# A minibinder against an Imm26 family immunity protein

The target was an Imm26 family immunity protein from Amycolatopsis sp. CA-230715: MPGLVVLVPREIGVYNVARLSNDVSVEFYDLTVTEIRPVSEVEIREAIMLFKISVNKRALKSGSWPVVGKLPLTDEEKTVKDILFTQDSLSGKISKYIYDPVTKQSLESPATAEEVADLEAVAVWDPTHVEERLRDHYAGRRNKWVEHFRPK

The starting binder had 71 residues: SPEAEFKAILAKIKRAAAKTTNPLLKMLLKVMVKQFASDFKAATTEEEKEEVLEFFPLSMGGGDFGDLDDD

Predicted structure:
């Protein structure tokens, strides 16, 4: 459900705030809490977004990522496109995919490594890999899945 | 065998892509089917094939692809 605010375990008793977006995309914020509590709109709006990725919903269904509130998407947020990339292992060809949540259509175009360097790869992340990515981020470590997907 | 595991995973992704009504998830899974097949075909050694299976971007741990249910 778009707009749900969830807590993502990073360490024992330490959580990052995330918010469900359009479709299966989830926004993960540089916003840490040390208890399960509601999170205000101001806290979310002022937070820097670390990354936005599609996530397998098993952590939401299991309660491993507890829901602590809802901040509905604004009309503007409902139109935000997802821009992702792939790189073919045989040819090395890079494609950019632009998904429009209004039209429900995607557009594929060729791209260079430089053009997609700051984009997420086409993937559906496992929740435990997202938790590890957050831990790596705050420890200053490179995350193995982010590095694996980096354009070559 | 890596071939058997590849075929099993590919079948699961294809089923998930067919079942989901979530438009973004459907697009992601369709692209991932193509990418996964290309990656496995490009792998020529046992080690390379095992790496393709290991780093597949969709979890194969405790959940099946049915956990990718619509919003």
């Amino acid at each position: 459900m778009p707009g749900l605010v969830v807590l993502v375990p990073r360490e024992i008793g330490v959580y990052n705030v995330a918010r469900l977006s359009n479709d299966v995309s989830v926004e993960f914020y540089d916003l840490t809490v040390t208890e399960i509590r509601p999170v205000s709109e101001v806290e979310i709006r002022e937070a820097i977004m670390l990354f936005k990725i599609s996530v397998n919903k098993r952590a939401l269904k299991s309660g491993s990522w507890p829901v602590v509130g809802k901040l509905p998407l604004t009309d503007e947020e409902k139109t935000v496109k997802d821009i992702l990339f792939t790189q073919d292992s045989l040819s090395g060809k890079i494609s950019k995919y632009i998904y429009d949540p209004v039209t429900k259509q995607s557009l594929e175009s060729p791209a260079t490594a430089e053009e997609v360097a700051d984009l997420e790869a086409v993937a559906v992340w496992d929740p435990t890999h997202v938790e590890e990515r957050l831990r790596d981020h705050y420890a200053g470590r490179r995350n193995k899945w982010v590095e694996h997907f980096r354009p070559k | 065998s890596p071939e058997a595991e590849f075929k099993a995973i590919l079948a699961k992704i294809k089923r998930a892509a067919a079942k989901t009504t979530n438009p973004l998830l459907k697009m992601l899974l369709k692209v991932m089917v193509k990418q996964f097949a290309s990656d496995f075909k490009a792998a020529t050694t046992e080690e390379e094939k095992e790496e393709v299976l290991e780093f597949f971007p969709l979890s194969m741990g405790g959940g099946d692809f049915g956990d990718l249910d619509d919003d």

The binder's second helix lay across the target's Asp23–Val24 loop, strand residues Tyr97 and Tyr99, and Val122–Val124 loop, reaching Asp88–Leu90. Its third helix met the target helix bearing His148 and Phe149, and its acidic tail approached target Lys57 and Lys61.

All structures and binding changes here were computed, not observed. Each variant was built on, and compared with, the best design so far, called the template.

## The two contact helices and the tail

The first variant combined N22H and S59L. Asn22 had touched target Asp23, and Ser59 target Asp126. Computationally, it bound comparably to the template, which was kept. His22 also reached target Val24, and Leu59 met target Trp145 and Phe149, but the added packing brought no evident benefit.

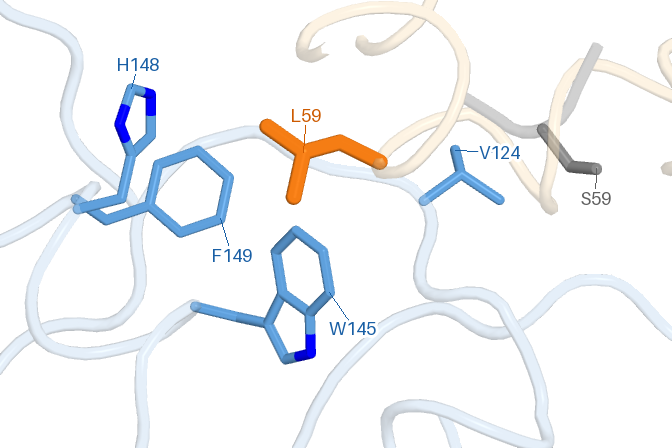
S59L near target Trp145 and Phe149, with the old binder laid onto the new pose (old side chain gray, new orange, target blue). The close-ups each come from a single predicted structure, whose polar contacts are dashed; the description keeps to bonds found in a majority of the models.

Next came M27F, V31I and D39N. Met27 had touched target Ser106, Val31 packed on target Tyr97 and Val122, and Asp39 hydrogen-bonded to target Ser89. Predicted affinity fell. Those contacts survived and Phe27 added target Tyr97, but Pro23 and Ala42 each lost a contact, perhaps because bulkier side chains shifted the helix.

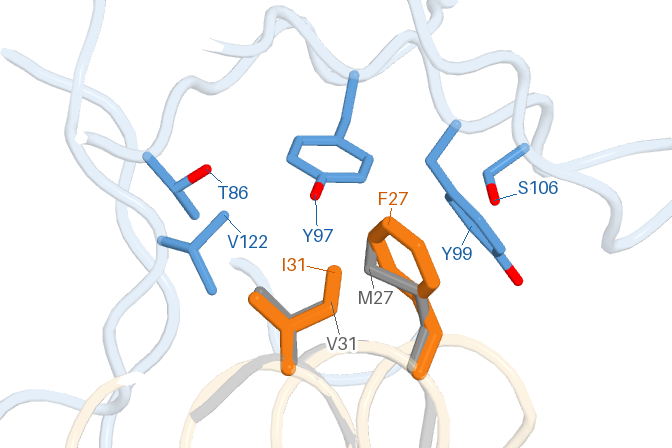
M27F and V31I near target Tyr97, Ser106 and Val122.

D67N and D71N neutralized two tail residues. Asp67's backbone had hydrogen-bonded to target Lys61, and Asp71 had formed a salt bridge with target Lys57. Modelled binding was essentially unchanged. Asn67 touched target Arg58 and Asn71 held no steady contact, suggesting that the exposed salt bridge was worth little.

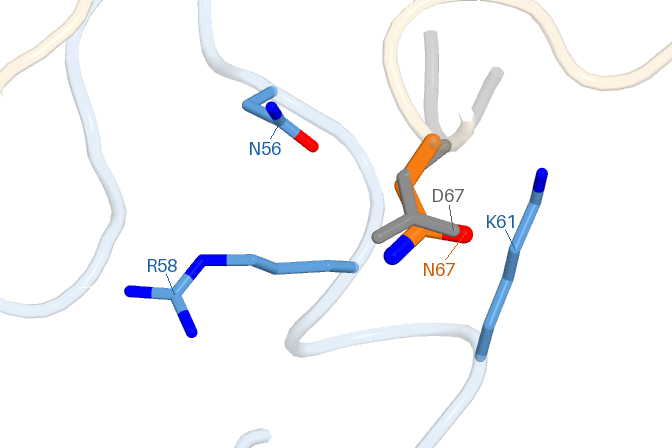
D67N near target Asn56, Arg58 and Lys61.

Q35E was paired with S59L. Gln35 had hydrogen-bonded to the backbone of target Gln87, while Ser59 touched target Asp126. The model left the interface about as strong. Glu35 lost that bond and lay against target Thr86 and the like-charged Asp88, while Leu59 found no steady partner. The bond appeared dispensable.

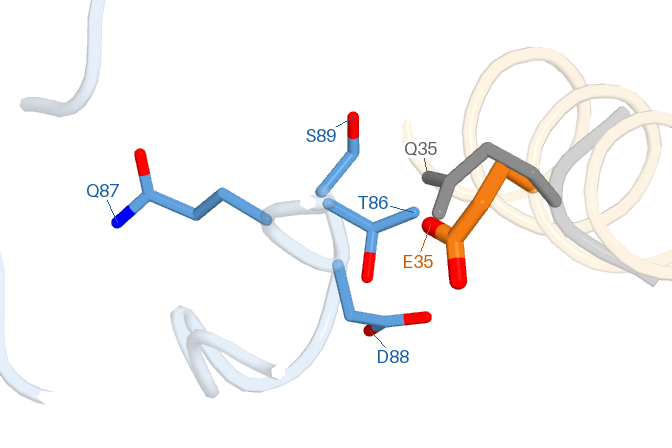
Q35E near target Thr86, Gln87 and Asp88.

Another variant carried N22Y, Q35N and F55S. Asn22 had touched target Asp23, Gln35 the target Gln87 backbone, and Phe55 target Lys144 and His148. Predicted affinity seemed the same. Ser55 barely reached the target, but Tyr22 added target Val24, Asn35 met target Thr86, and the backbones of Leu24 and Leu25 bonded to target Asp23. Gains may have offset losses.

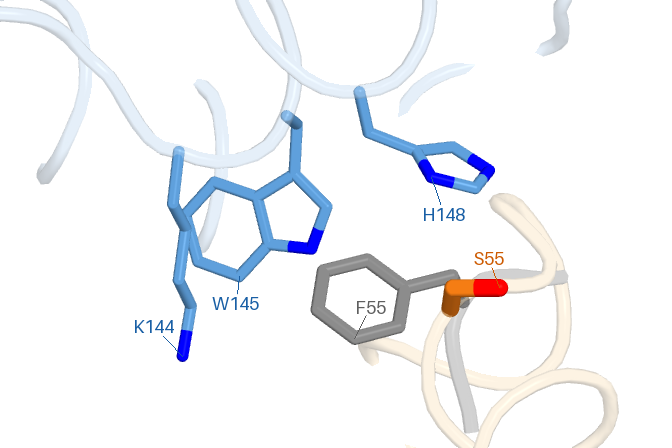
F55S near target Lys144, Trp145 and His148.

## The start of the second helix

P23K and L25F replaced a proline resting on target Tyr99 and Lys104 and a leucine on target Val24. The prediction was a regression from the template. Lys23 kept both partners and Phe25 added target Val124. Losing proline's rigidity, placing lysine beside lysine, or crowding by the ring could each have been responsible.

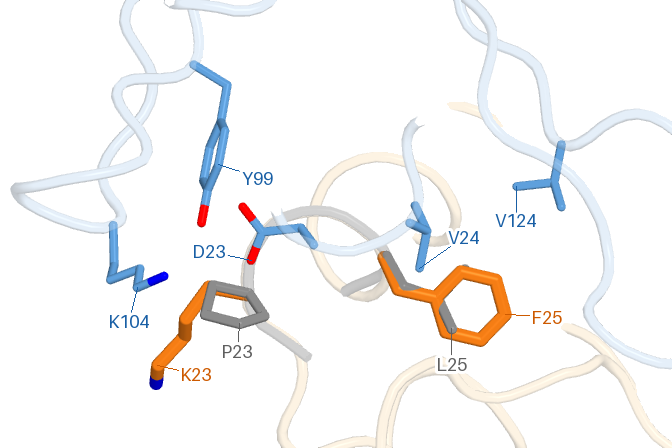
P23K and L25F near target Val24, Tyr99, Lys104 and Val124.

L24A came with Q35H. Leu24 had packed on target Asp23, Val24 and Tyr99, and Gln35 had bonded to the target Gln87 backbone. Computationally, this variant bound less well. His35 kept the bond, but Ala24 lost target Val24, and neighboring Pro23 and Leu28 lost packing too. Alanine probably left the site underfilled.

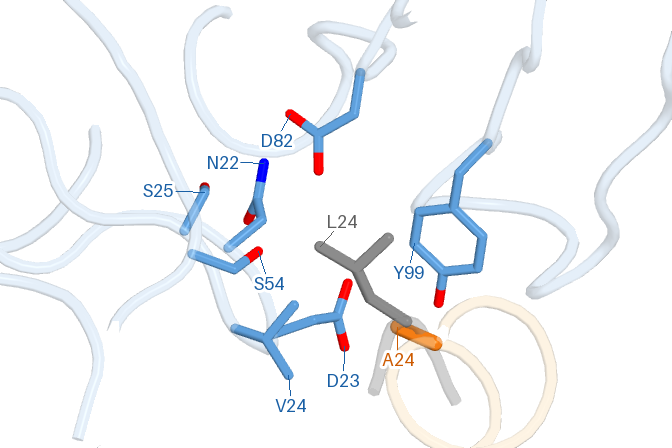
L24A near target Asp23, Val24 and Tyr99.

L25F returned with D71E, altering the contact with target Val24 and the salt bridge to target Lys57. Affinity was predicted to drop. Phe25 again reached target Val124, while Glu71 traded the bridge for contact with target Met1. Since losing that bridge had been tolerated earlier, phenylalanine was the likelier cause.

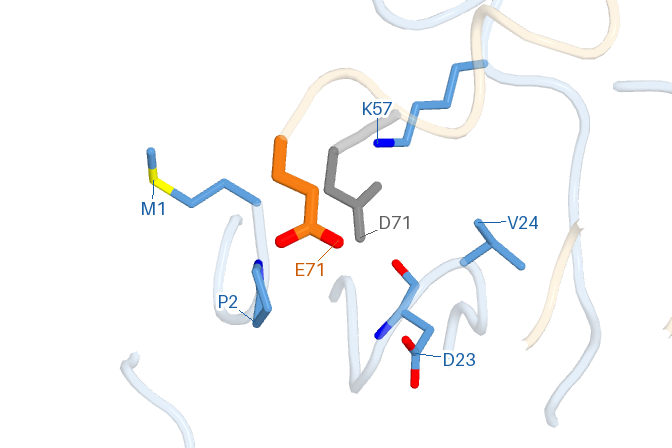
D71E near target Met1 and Lys57.

The next mutations were L24Q, L29F and D70N. Leu24 had sat against target Asp23, Val24 and Tyr99, Leu29 grazed target Val124, and Asp70 had no steady partner. Modelled binding was reduced. Gln24 kept its neighbors and hydrogen-bonded to target Asp82, while the other two gained nothing. Partly burying an amide may have cost more than the bond repaid.

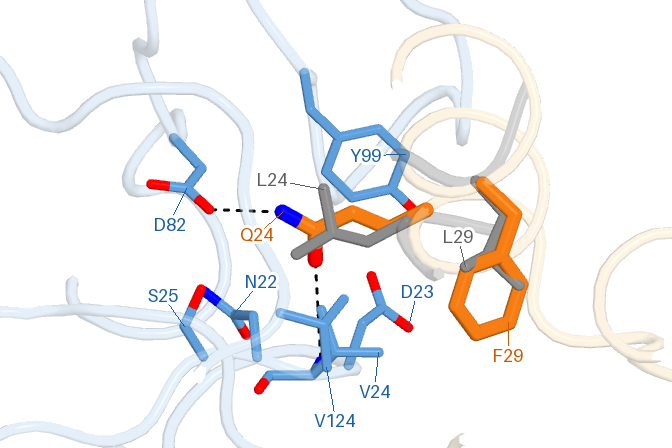
L24Q and L29F near target Val24, Asp82, Tyr99 and Val124.

N22S and M60V changed a residue touching target Asp23 and one without steady contacts. The model indicated a stronger interface, and this variant became the template. Ser22 hydrogen-bonded to target Asp23, as did Leu24's backbone, and Met27 reached target Tyr97. Serine often caps helix starts and may have steadied this one, though Val60, still without contacts, could have contributed.

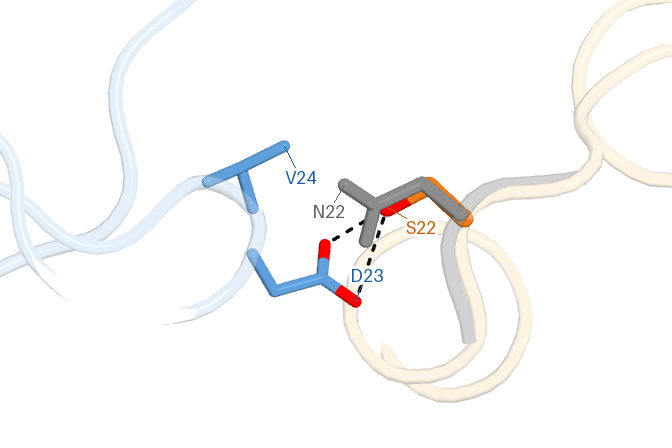
N22S near target Asp23 and Val24.

## The tail, position 24 and the third helix

D67E and D69K altered tail residues that had only brushed target Lys61 and, for Asp67, target Asn56. Computed affinity appeared unchanged, so the template stayed. Both replacements remained marginal, which probably explained why even a charge reversal was tolerated.

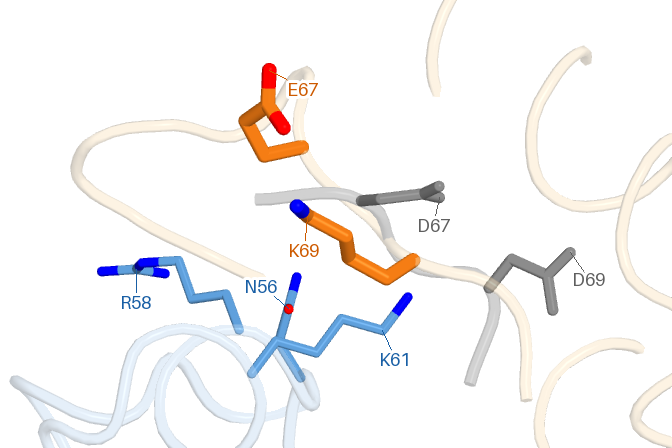
D67E and D69K near target Asn56, Arg58 and Lys61.

L24Q was then combined with L58I. Leu24 still packed on target Asp23, Val24 and Tyr99, while Leu58 now rested on target His129 and Trp145. The predicted result was a step backward. Gln24 bonded to target Ser25, Asp82 and the Val24 backbone, but Pro23, Leu25 and Leu28 lost packing, and Ile58 barely met the target. Either mutation could have hurt.

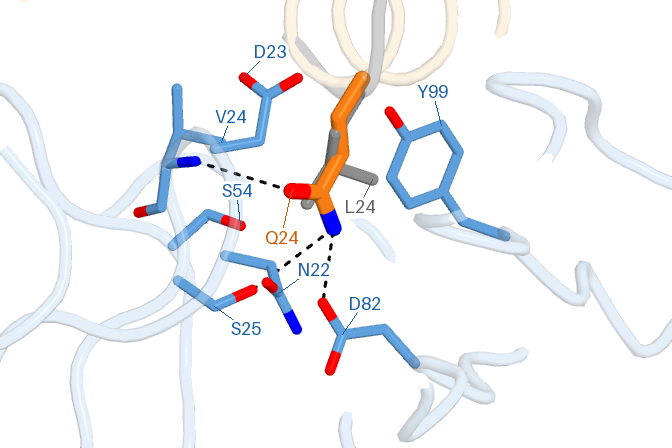
L24Q near target Val24, Ser25, Asp82 and Tyr99.

L24Q appeared again with D69N, replacing the same packed leucine and an aspartate grazing target Lys61. Computationally, it compared unfavorably with the template. Gln24 made the same bonds, while Leu25, Met27 and Leu28 lost contacts. Asn69 only skimmed target Lys57, so the evidence pointed to position 24 needing hydrophobic bulk.

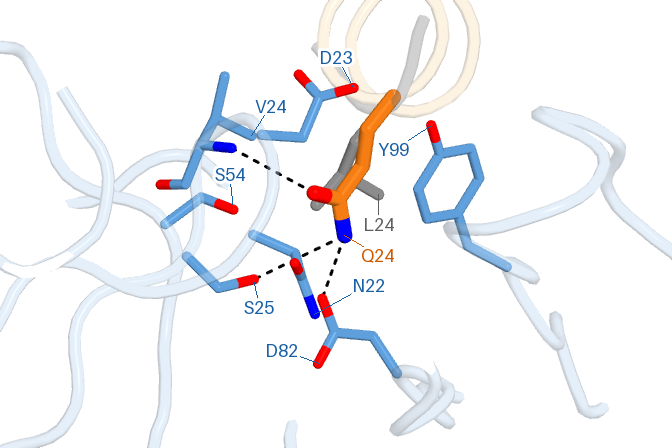
L24Q near target Asp23, Val24, Ser25 and Asp82.

## The surface around target Val124 and Phe149

P57Q and L68Q came next. In this template Pro57 had no steady contact, and Leu68 packed on target Asn56. Predicted affinity rose, and both mutations were carried forward. Neither glutamine made firm contact, but Phe55 moved from target Lys144 and His148 onto Ala123 and Phe149, and Glu54 met target Trp145. Removing proline may have let the third helix settle differently, though the mutations were not separated.

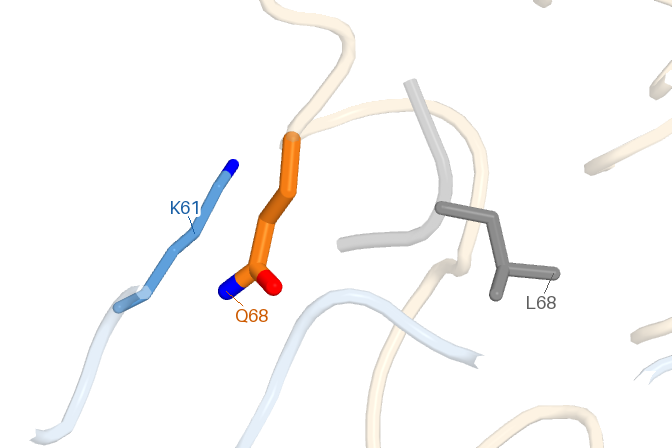
L68Q near target Lys61, with the old binder laid onto the new pose.

F55E and S59R followed. Phe55 had packed on target Ala123, Trp145 and Phe149, and Ser59 had hydrogen-bonded to target Asn56 and Val124. Modelled binding weakened. Glu55 left the hydrophobic patch and bonded to target His148, while Arg59 bonded to the target backbone at Val122 and Val124 and touched Phe149. Serine had been tolerated at 55 earlier, so the ring may have mattered only in its new seat, or the added charges were at fault.

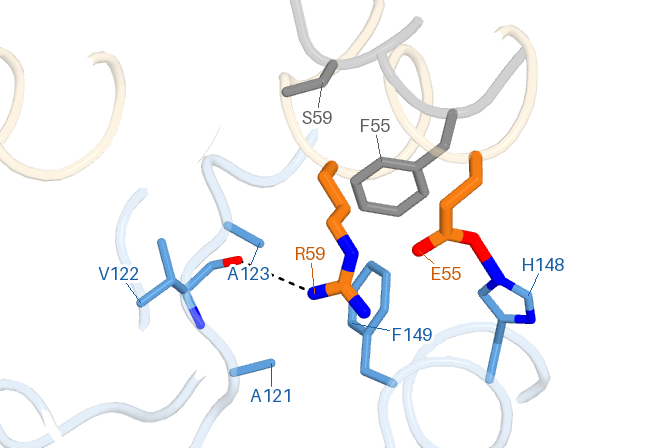
F55E and S59R near target Val122, His148 and Phe149, with the old binder laid onto the new pose.

M32Q was joined by D64N and D71N. Met32 had packed on target Ala123 and Val124, and neither aspartate held a steady contact. The model predicted a stronger interface, and all three were kept. Gln32 preserved the packing and added a hydrogen bond to the target Val124 backbone. That was a plausible source of the gain, although the asparagines, still without partners, also reduced the tail's charge.

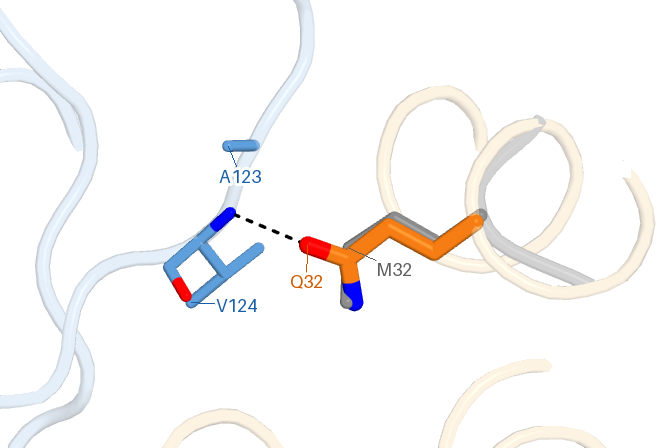
M32Q near target Ala123 and Val124.

## The whole interface

The best design carried N22S, M32Q, P57Q, M60V, D64N, L68Q and D71N. It had a confidently modelled interface and was predicted to bind far better than the start.

Its sequence was: SPEAEFKAILAKIKRAAAKTTSPLLKMLLKVQVKQFASDFKAATTEEEKEEVLEFFQLSVGGGNFGDQDDN

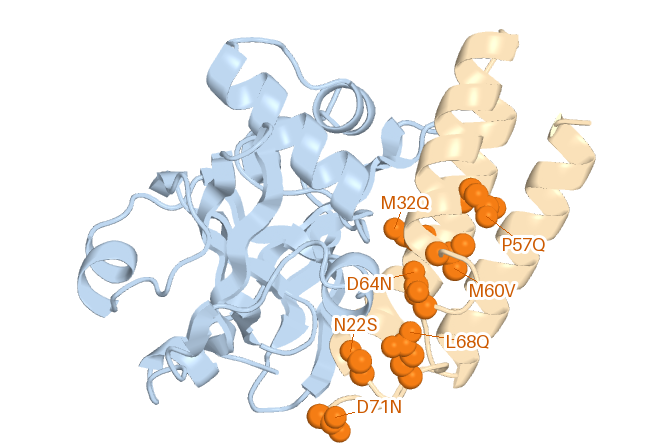
The final complex, with the target pale blue, the binder pale orange and side chains differing from the start as orange spheres.

The predictions favored a hydrophobic face on the second helix: Leu24 against target Val24 and Tyr99, supported by Pro23, Leu25, Met27, Leu28 and Val31. Polar residues suited its edges, with Ser22 bonding to target Asp23, Gln32 to the target Val124 backbone, and Ser38 and Asp39 around target Asp88 and Ser89. On the third helix, they favored aromatic Phe55 against target Trp145 and Phe149, with Gln57 and small, polar Ser59 nearby. Tail charges seemed to matter little.

The predictions argued against alanine or glutamine at 24, phenylalanine at 25, and Glu55 together with Arg59, although no mutation was tested alone. Above all, they disfavored trading hydrophobic packing for extra hydrogen bonds.